The surface this nanobody covers is a patch of β-strands and neighbouring loops on a glyoxalase-like domain-containing protein from Actinomycetes. It is rich in leucine, valine and methionine, with charged side chains scattered among them.

The target sequence: MLDHLVYAGPDLADAVARVAAVTGVTPVPGGRHVGVGTANHLADLGAGMYLEVIGPDPEQPDPDAPRPFGIDDLTEPALVAWAVRTADIDATIAAARAHGFDPGDATEMSRETGDGETLRWRLTPPSVPGTLHPFLIDWGSTPHPTTRDLPSLPLLMVTGTHPDPDSVLAVTDALGLELLVRRAAKAGLTAALRTPEGRQVALS

The starting nanobody: QVQLVESGGGLVRTGGSLRLSCAASGSDLGSYLSKWYRQAPGLQREWIATILILEPNEYASSVEGRFTGSRENEETVYLYLNNLEPEDTAVYYCEVSRVLGSDKYWGQGTQVTVSS

Co-folded model of the target and the binder:
Amino acid sequence: MLDHLVYAGPDLADAVARVAAVTGVTPVPGGRHVGVGTANHLADLGAGMYLEVIGPDPEQPDPDAPRPFGIDDLTEPALVAWAVRTADIDATIAAARAHGFDPGDATEMSRETGDGETLRWRLTPPSVPGTLHPFLIDWGSTPHPTTRDLPSLPLLMVTGTHPDPDSVLAVTDALGLELLVRRAAKAGLTAALRTPEGRQVALS
Amino acid sequence: QVQLVESGGGLVRTGGSLRLSCAASGSDLGSYLSKWYRQAPGLQREWIATILILEPNEYASSVEGRFTGSRENEETVYLYLNNLEPEDTAVYYCEVSRVLGSDKYWGQGTQVTVSS
């Protein structure tokens, strides 16, 4: 099932401000990915899902490796990725490969919170830009981000666009997931959200 | 656990109209993709509509222009059946599936009967 959506931008504060302008909800600081050169802000999408707003961390030196999600090449914020939650990432990788999707190998990742805690989890490599392929995430015994008191932005719908929708459907079928994908010139994700005023808005 | 209840079926004359509803209940429903199907006697279950939010709905060609869906809140989806013909006689089902999930849920159906 969906763990979180990734809204990435070349300027983290601007990406947070854009979410706030569209939705009326300001995502709160999550933490920093030390050595990766990113930090994030979070909002609760309901049903155990969250929104990650991610961008360069100006308080970190430039990392040796490129930042994830193609952040270094972005000119504006966008919904760029989605993550699949699994309780056993090694088994999920093996099953996906058996069905013709290779999400890559799992590695450990960590994030430092503002409280001085270090959260650790395992994930597969970030999605290749333009594919709409997910990455997998396994929280292990780490408390899920939605156990925090995050600002609420209920997720109502996610749809995709892609030049070759069958290539995305092959991946969602291999993972046993449901996503409506329409043919379009550019790959993209659109989330329908409920605002605190009860309105429906799109984030993409 | 999600439960679905379809309602609004009934007997109507040719050219008549009905409003079907599909009410979803359950904690933790989250985001879902809503679809309508129908099954006429002796036939296979047929997809007829996919109901979206902030995007145009999708319809089977057999009902496009006559049927209109809406989803005005997270818990209830409607299907408006207009210009009904005897060939529209079927049990109408709603299906919800969790977006980017594996869960699918069906209602027990609501009977629509169109008399000539």

Residues are numbered sequentially along each chain, not by an antibody scheme. All structures and outcomes here come from computation, not from experiment.

At the start, the binder's CDR1 and CDR2 loops lie over target Leu155, Leu156 and Met157, with CDR2 reaching on to Arg182. CDR3 meets target Leu2, Trp82, Val158 and Glu178. Each design is built on the best one so far, the current lead, and compared with it.

## Design 1: G30N and K104R

There is reason to expect that G30N and K104R together make binding stronger. In CDR1, Gly30 only grazes target Leu155, whereas Asn30 rests against Leu156. Next door, binder Ser31 gains backbone hydrogen bonds to both leucines, although framework residue Glu74 loses touch with Leu156. In CDR3, Arg104 keeps the salt bridge that lysine makes with target Glu178.

A better-seated CDR1 is a plausible explanation, but the two replacements share the credit. This design becomes the current lead.

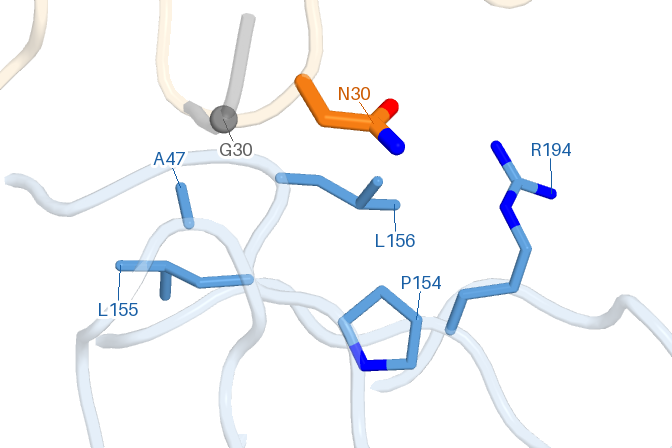
G30N near target Pro154, Leu155 and Leu156, with the old side chain in gray, the new one in orange and target residues in blue. Only one of the repeated predictions is pictured each time, with dashes for its possible hydrogen bonds; the text follows the consensus of the predictions, so the two can differ.

## Design 2: L54H and E55D

Consider L54H with E55D, both in CDR2. Relative to the current lead, predicted affinity is lowered. Binder Leu54 lies against target Gln200, Val201 and Ala202, but the more polar histidine only skims Ala192 and Ala202. Asp55 keeps the glutamate's hydrogen bond to target Thr159 and its salt bridge with Arg182, while its packing shifts from the threonine to the arginine.

With those polar links intact, the lost leucine packing is the likelier cost. Neither replacement is kept.

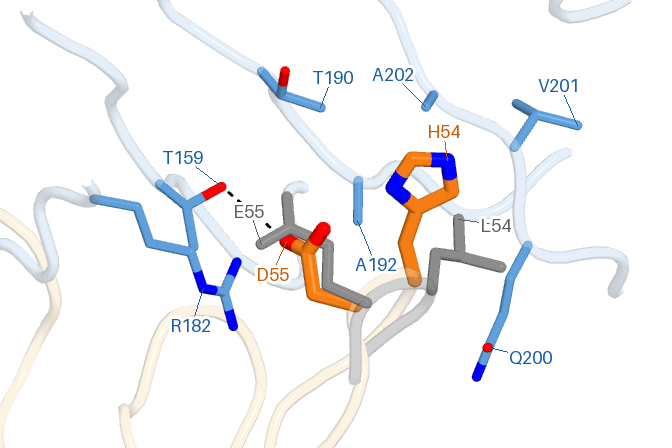
L54H and E55D with target Thr159, Arg182 and the stretch from Gln200 to Ala202.

## Design 3: R98E and G101F

With R98E and G101F in CDR3, the binder is predicted to underperform the current lead by a wide margin. Binder Arg98 lightly touches target Ala47, Met49 and Glu178, while glutamate there finds no lasting partner. Gly101 makes a backbone hydrogen bond to Glu178, which Phe101 merely brushes. Binder Ser31 also loses its backbone bonds to target Leu155 and Leu156.

A negative charge near Glu178 and a bulky ring in place of a flexible glycine could each unsettle the loop. The lead is unchanged.

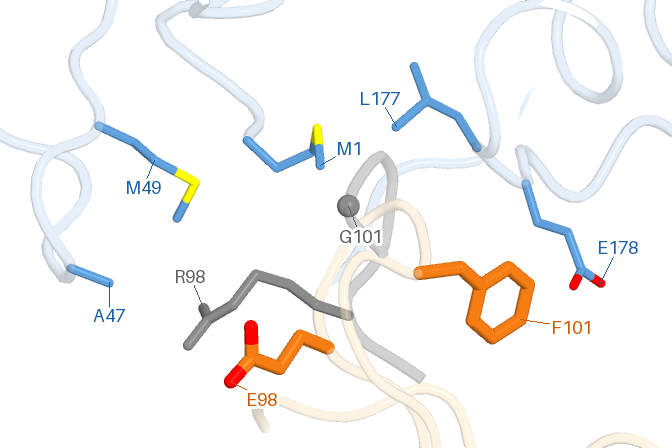
R98E and G101F near target Met1, Ala47, Met49 and Glu178.

## Design 4: N30A and L100G

What N30A and L100G do, basically, is leave predicted binding as it was. Binder Ala30 has only glancing contact with target Leu156, where the asparagine sits snugly. Binder Leu100 nestles among target Leu2, Trp82, Val158 and Leu179, and glycine gives all of that up. Its backbone still bonds to Glu178 and now pairs with Met1 instead of Leu2. Elsewhere, binder Leu33 and Glu74 pick up target Leu180 and Leu156, respectively.

Losing so much hydrophobic contact at no clear cost suggests that the backbone at position 100 matters more than the side chain, though the other changes may compensate. The current lead stays.

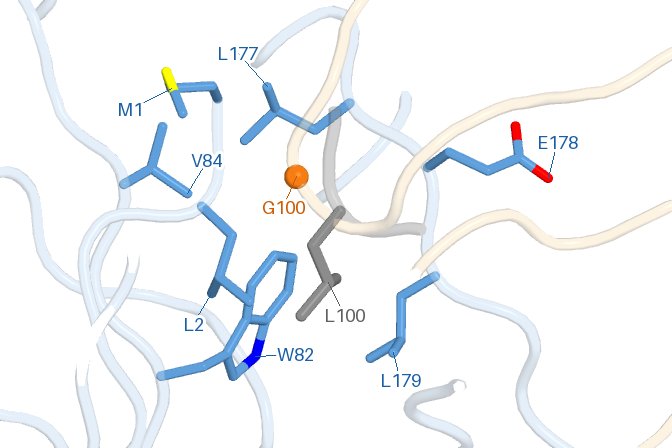
L100G with target Met1, Leu2, Trp82, Glu178 and Leu179.

## Design 5: L100E and R104S

For this binder, L100E with R104S is predicted to hinder binding severely. No reliable bound arrangement emerges, so only the old contacts offer clues. Glutamate would put a charge in the greasy niche that binder Leu100 occupies, close to the target's own acidic Glu178. Serine cannot reproduce the salt bridge from Arg104 to that residue. Either could be damaging, and both are dropped.

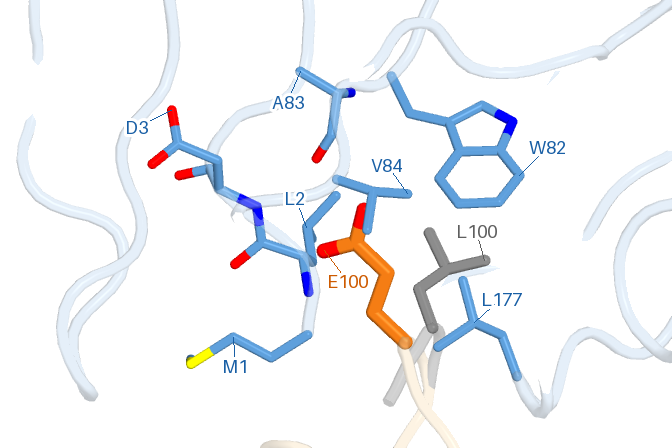
L100E laid onto the earlier design's pose, near target Leu2, Asp3, Trp82 and Val84.

## Design 6: S97H and L100N

Once S97H and L100N are introduced, the modelled interaction weakens sharply. Binder His97 retains the serine's contact with target Glu178 and adds a hydrogen bond. Asn100, however, lies against target Met1 and Leu2, without the leucine's backbone bonds or its contacts with Trp82, Val158 and Leu179. Binder Gly101 loses its backbone bond to Glu178 too.

Glycine at position 100 also forgoes the leucine's packing but keeps the loop's backbone paired, so the broken pairing looks like the more important loss here. The lead stands.

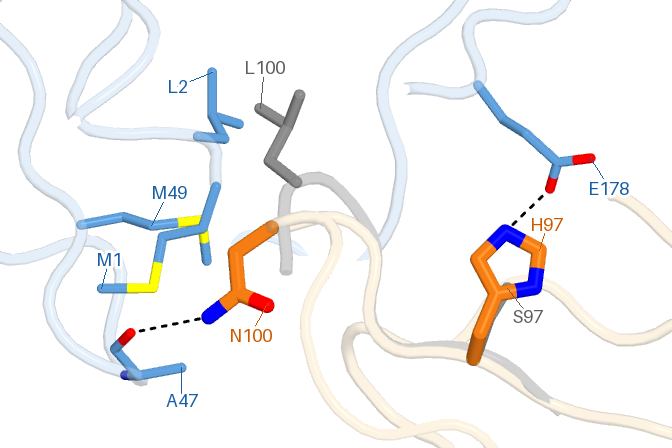
S97H and L100N near target Met1, Leu2, Met49 and Glu178, with the old binder laid onto the new pose.

## Design 7: V99I and L100G

There is reason to expect that V99I with L100G makes binding stronger. Binder Val99 touches target Val158, and the slightly larger isoleucine reaches Met157 as well. Gly100 sheds the leucine's packing while holding the backbone bonds to target Leu2 and Glu178. Binder Ser31 gains contact with target Met49.

L100G is about neutral when paired with N30A, which hints that the isoleucine contributes, although no design tests it alone. Both replacements join the current lead.

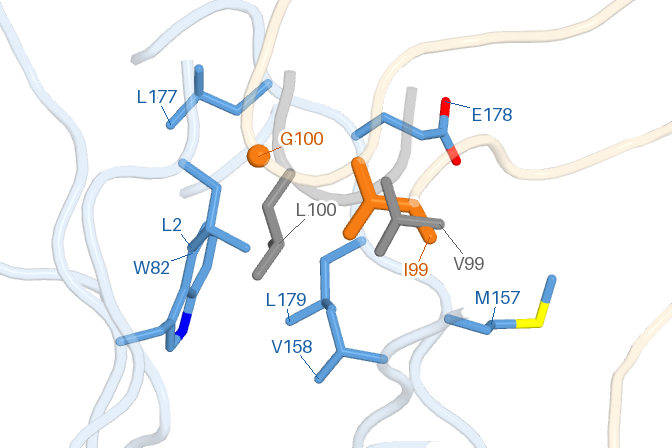
V99I and L100G with target Leu2, Trp82, Met157, Val158 and Glu178.

## Design 8: I53M and G100I

Consider I53M with G100I. Computed affinity falls far below that of the current lead. Binder Met53 stays on target Leu156 and Met157 but trades the isoleucine's contact with Ala192 for Gln200. Ile100 fills the niche by target Leu2, Trp82 and Val158, yet loses the glycine's backbone bond to Glu178. Binder Ser31 also lets go of its packing on target Met49 and Leu155 and its backbone bond to Leu156.

Isoleucine branches close to the backbone and may restrict the shape this loop needs, though the methionine could also be responsible. Neither is carried forward.

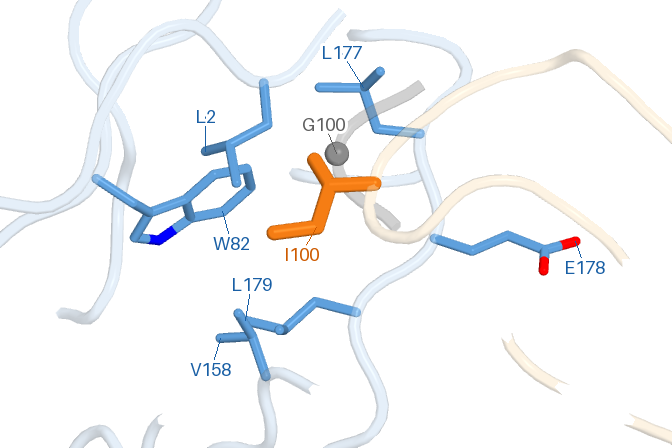
G100I with target Leu2, Trp82, Val158 and Glu178.

## Design 9: S31L and G101F

With S31L and G101F, the binder is expected to underperform the current lead heavily. Binder Ser31 sits against target Met49 and Leu155 and bonds to the backbone of Leu155 and Leu156, whereas Leu31 hardly reaches these leucines. Phe101 leans on target Met1 and gives up the glycine's backbone bond to Glu178. Binder Ser97 and Ile99 also lose contacts.

A new salt bridge from binder Asp28 to target Arg194 apparently cannot make up for looser backbone pairing in both loops. The lead remains as it is.

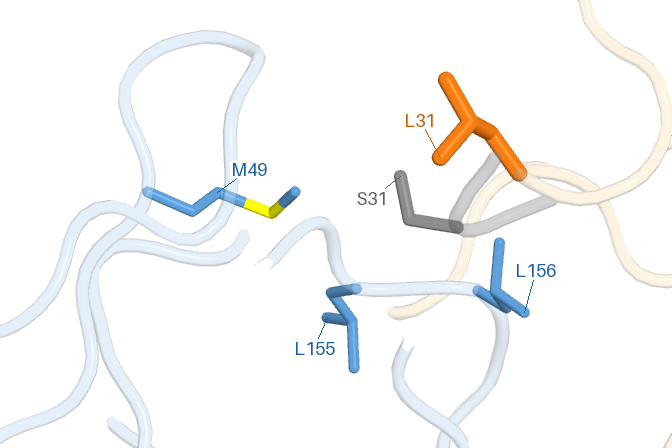
S31L beside target Met49, Leu155 and Leu156.

## Design 10: I51Y and I99R

What I51Y and I99R do, basically, is reduce predicted binding drastically. The model offers no trustworthy placement for this binder. In the current lead, Ile51 is at the fringe of target Met157, while Ile99 lies on Met157 and Val158. A long, charged arginine seems a poor match for that nonpolar spot, and the bulky tyrosine might disturb CDR2. Both are discarded.

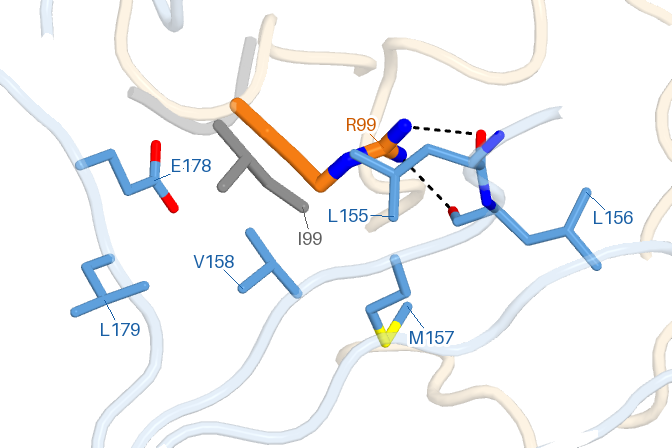
I99R near target Leu155, Met157, Val158 and Glu178.

## Design 11: S31N and E55Q

For this binder, S31N with E55Q is predicted to help binding. Binder Asn31 preserves the serine's packing on target Met49 and Leu155 and its backbone bonds to Leu155 and Leu156. Gln55 keeps the glutamate's hydrogen bond and packing with target Thr159 but loses contact with Arg182, salt bridge included.

The contacts do not explain the gain. They do suggest that position 55 can do without a charge. This design becomes the current lead.

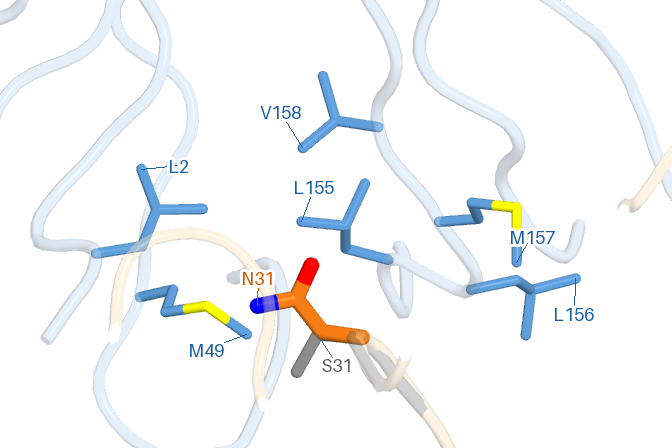
S31N with target Met49, Leu155, Leu156 and Met157.

## Design 12: Q55A and G100L

Once Q55A and G100L are introduced, the computed interaction weakens. Binder Ala55 loses the glutamine's hold on target Thr159 and only grazes Arg182. Leu100 keeps the glycine's backbone bonds and restores packing on target Leu2, Trp82 and Leu179. Around target Glu178, binder Lys35 gains a salt bridge and Ser97 a hydrogen bond, while Leu33 and Ser97 lose packing.

The missing Thr159 contact is a plausible cause, and refilling the niche does not rescue the design. The lead keeps Gln55 and Gly100.

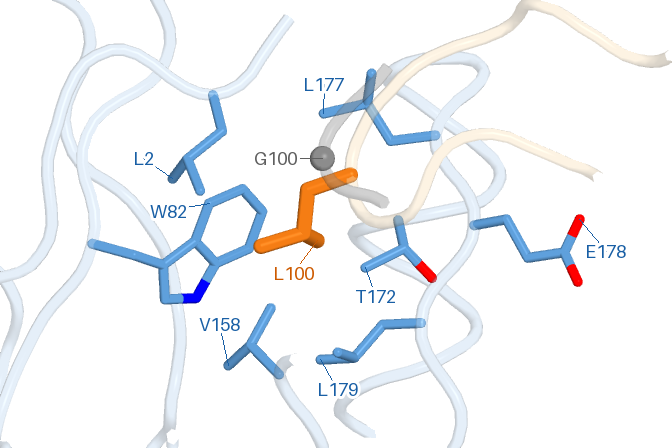
G100L with target Leu2, Trp82, Glu178 and Leu179.

## Design 13: L29Q and R104H

There is reason to expect that L29Q with R104H makes binding weaker. Binder Leu29 has just a faint contact with target Leu156, and glutamine has no consistent one. His104, shorter than arginine and mostly uncharged, loses the salt bridge with target Glu178. Binder Glu74 also loses packing on target Arg194.

Binder Asn31, Leu33 and Glu58 gain contacts, but these seem not to offset the losses, of which the salt bridge is the most obvious. Both replacements are set aside.

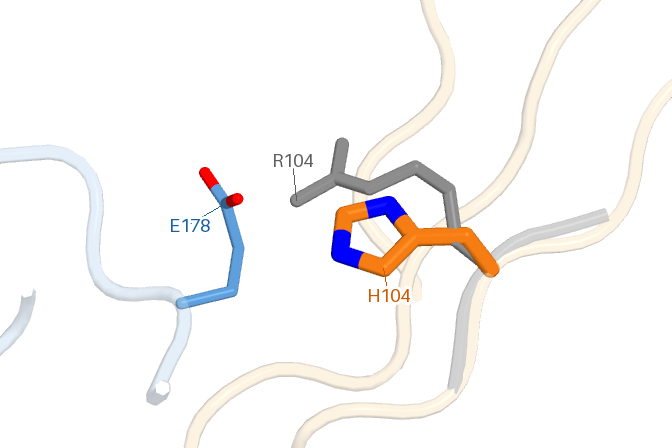
R104H beside target Glu178.

## Design 14: L52R and P56I

Consider L52R with P56I. Predicted affinity drops steeply relative to the current lead, and no dependable complex is modelled. Binder Leu52 normally lies on target Met157 and Leu180, so arginine would bring a charge to a hydrophobic surface, near the like-charged Arg182. Pro56 bonds through its backbone to that arginine, and removing its rigid ring may loosen CDR2. The lead is retained.

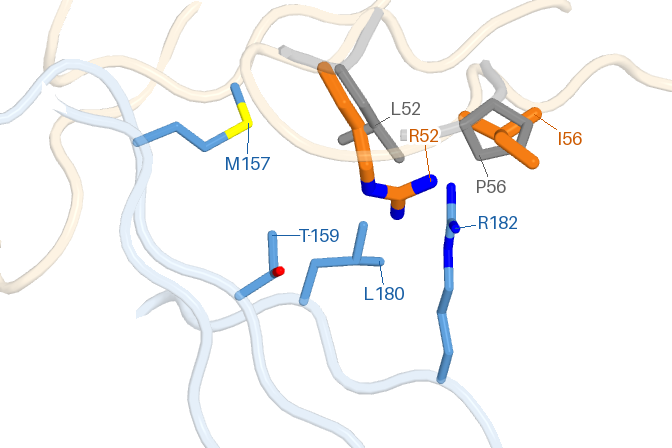
L52R and P56I laid onto the earlier design's pose, near target Met157, Thr159, Leu180 and Arg182.

## Design 15: L29F and G101D

With L29F and G101D, the binder is predicted to fall well short of the current lead. Binder Phe29 skims target Leu156 just as leucine does, and Asp101 keeps the glycine's backbone bond to Glu178, so the contacts leave the drop unexplained. Aspartate may be repelled by Glu178. More generally, position 101 may need glycine's small size and flexibility, which would fit the phenylalanine designs too. Neither replacement is adopted.

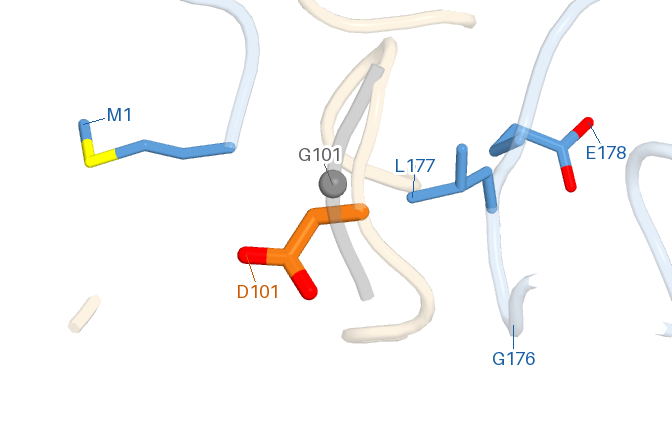
G101D with target Met1, Gly176, Leu177 and Glu178.

## The final design

The best overall is design 11, carrying G30N, S31N, E55Q, V99I, L100G and K104R. It is predicted to bind far better than the starting nanobody, and its interface is modelled with confidence.

The final sequence: QVQLVESGGGLVRTGGSLRLSCAASGSDLNNYLSKWYRQAPGLQREWIATILILQPNEYASSVEGRFTGSRENEETVYLYLNNLEPEDTAVYYCEVSRIGGSDRYWGQGTQVTVSS

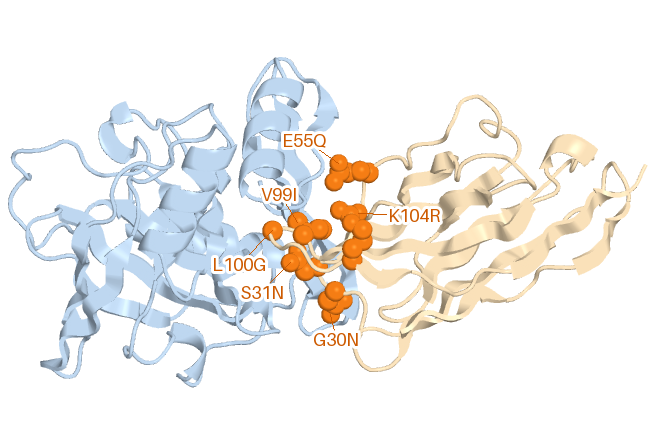
The whole final complex, with the target in pale blue, the binder in pale orange and side chains that differ from the start as orange spheres.

## What this target wants

The predictions favor a binder that pairs its backbone with the target's through both CDR1 and CDR3. In CDR1, a compact polar residue at 31, asparagine or serine, bonds to target Leu155 and Leu156, with asparagine beside it at 30. In CDR3, glycines at 100 and 101 hold target Glu178, and Gly100 also pairs with Leu2. Leucine is tolerated at 100, but filling the niche by target Trp82 appears optional.

Aliphatic side chains are favored at binder positions 33, 52, 53, 54 and 99, covering target Leu156 to Val158, Leu180 and Gln200 to Ala202. Among the polar contacts, binder Gln55 hydrogen-bonds to target Thr159 and a positive side chain at 104, preferably arginine, meets Glu178. Binder Pro56 and Glu58 hold target Arg182, and Glu74 pairs with Arg194.

Because replacements come in pairs, the warnings are inferences. The predictions disfavor charges at 52, 99 and 100, new acidic residues near target Glu178, and giving up Gly101 or the positive charge at 104. Above all, they disfavor side chains that disrupt backbone pairing, such as leucine at 31 and asparagine or isoleucine at 100.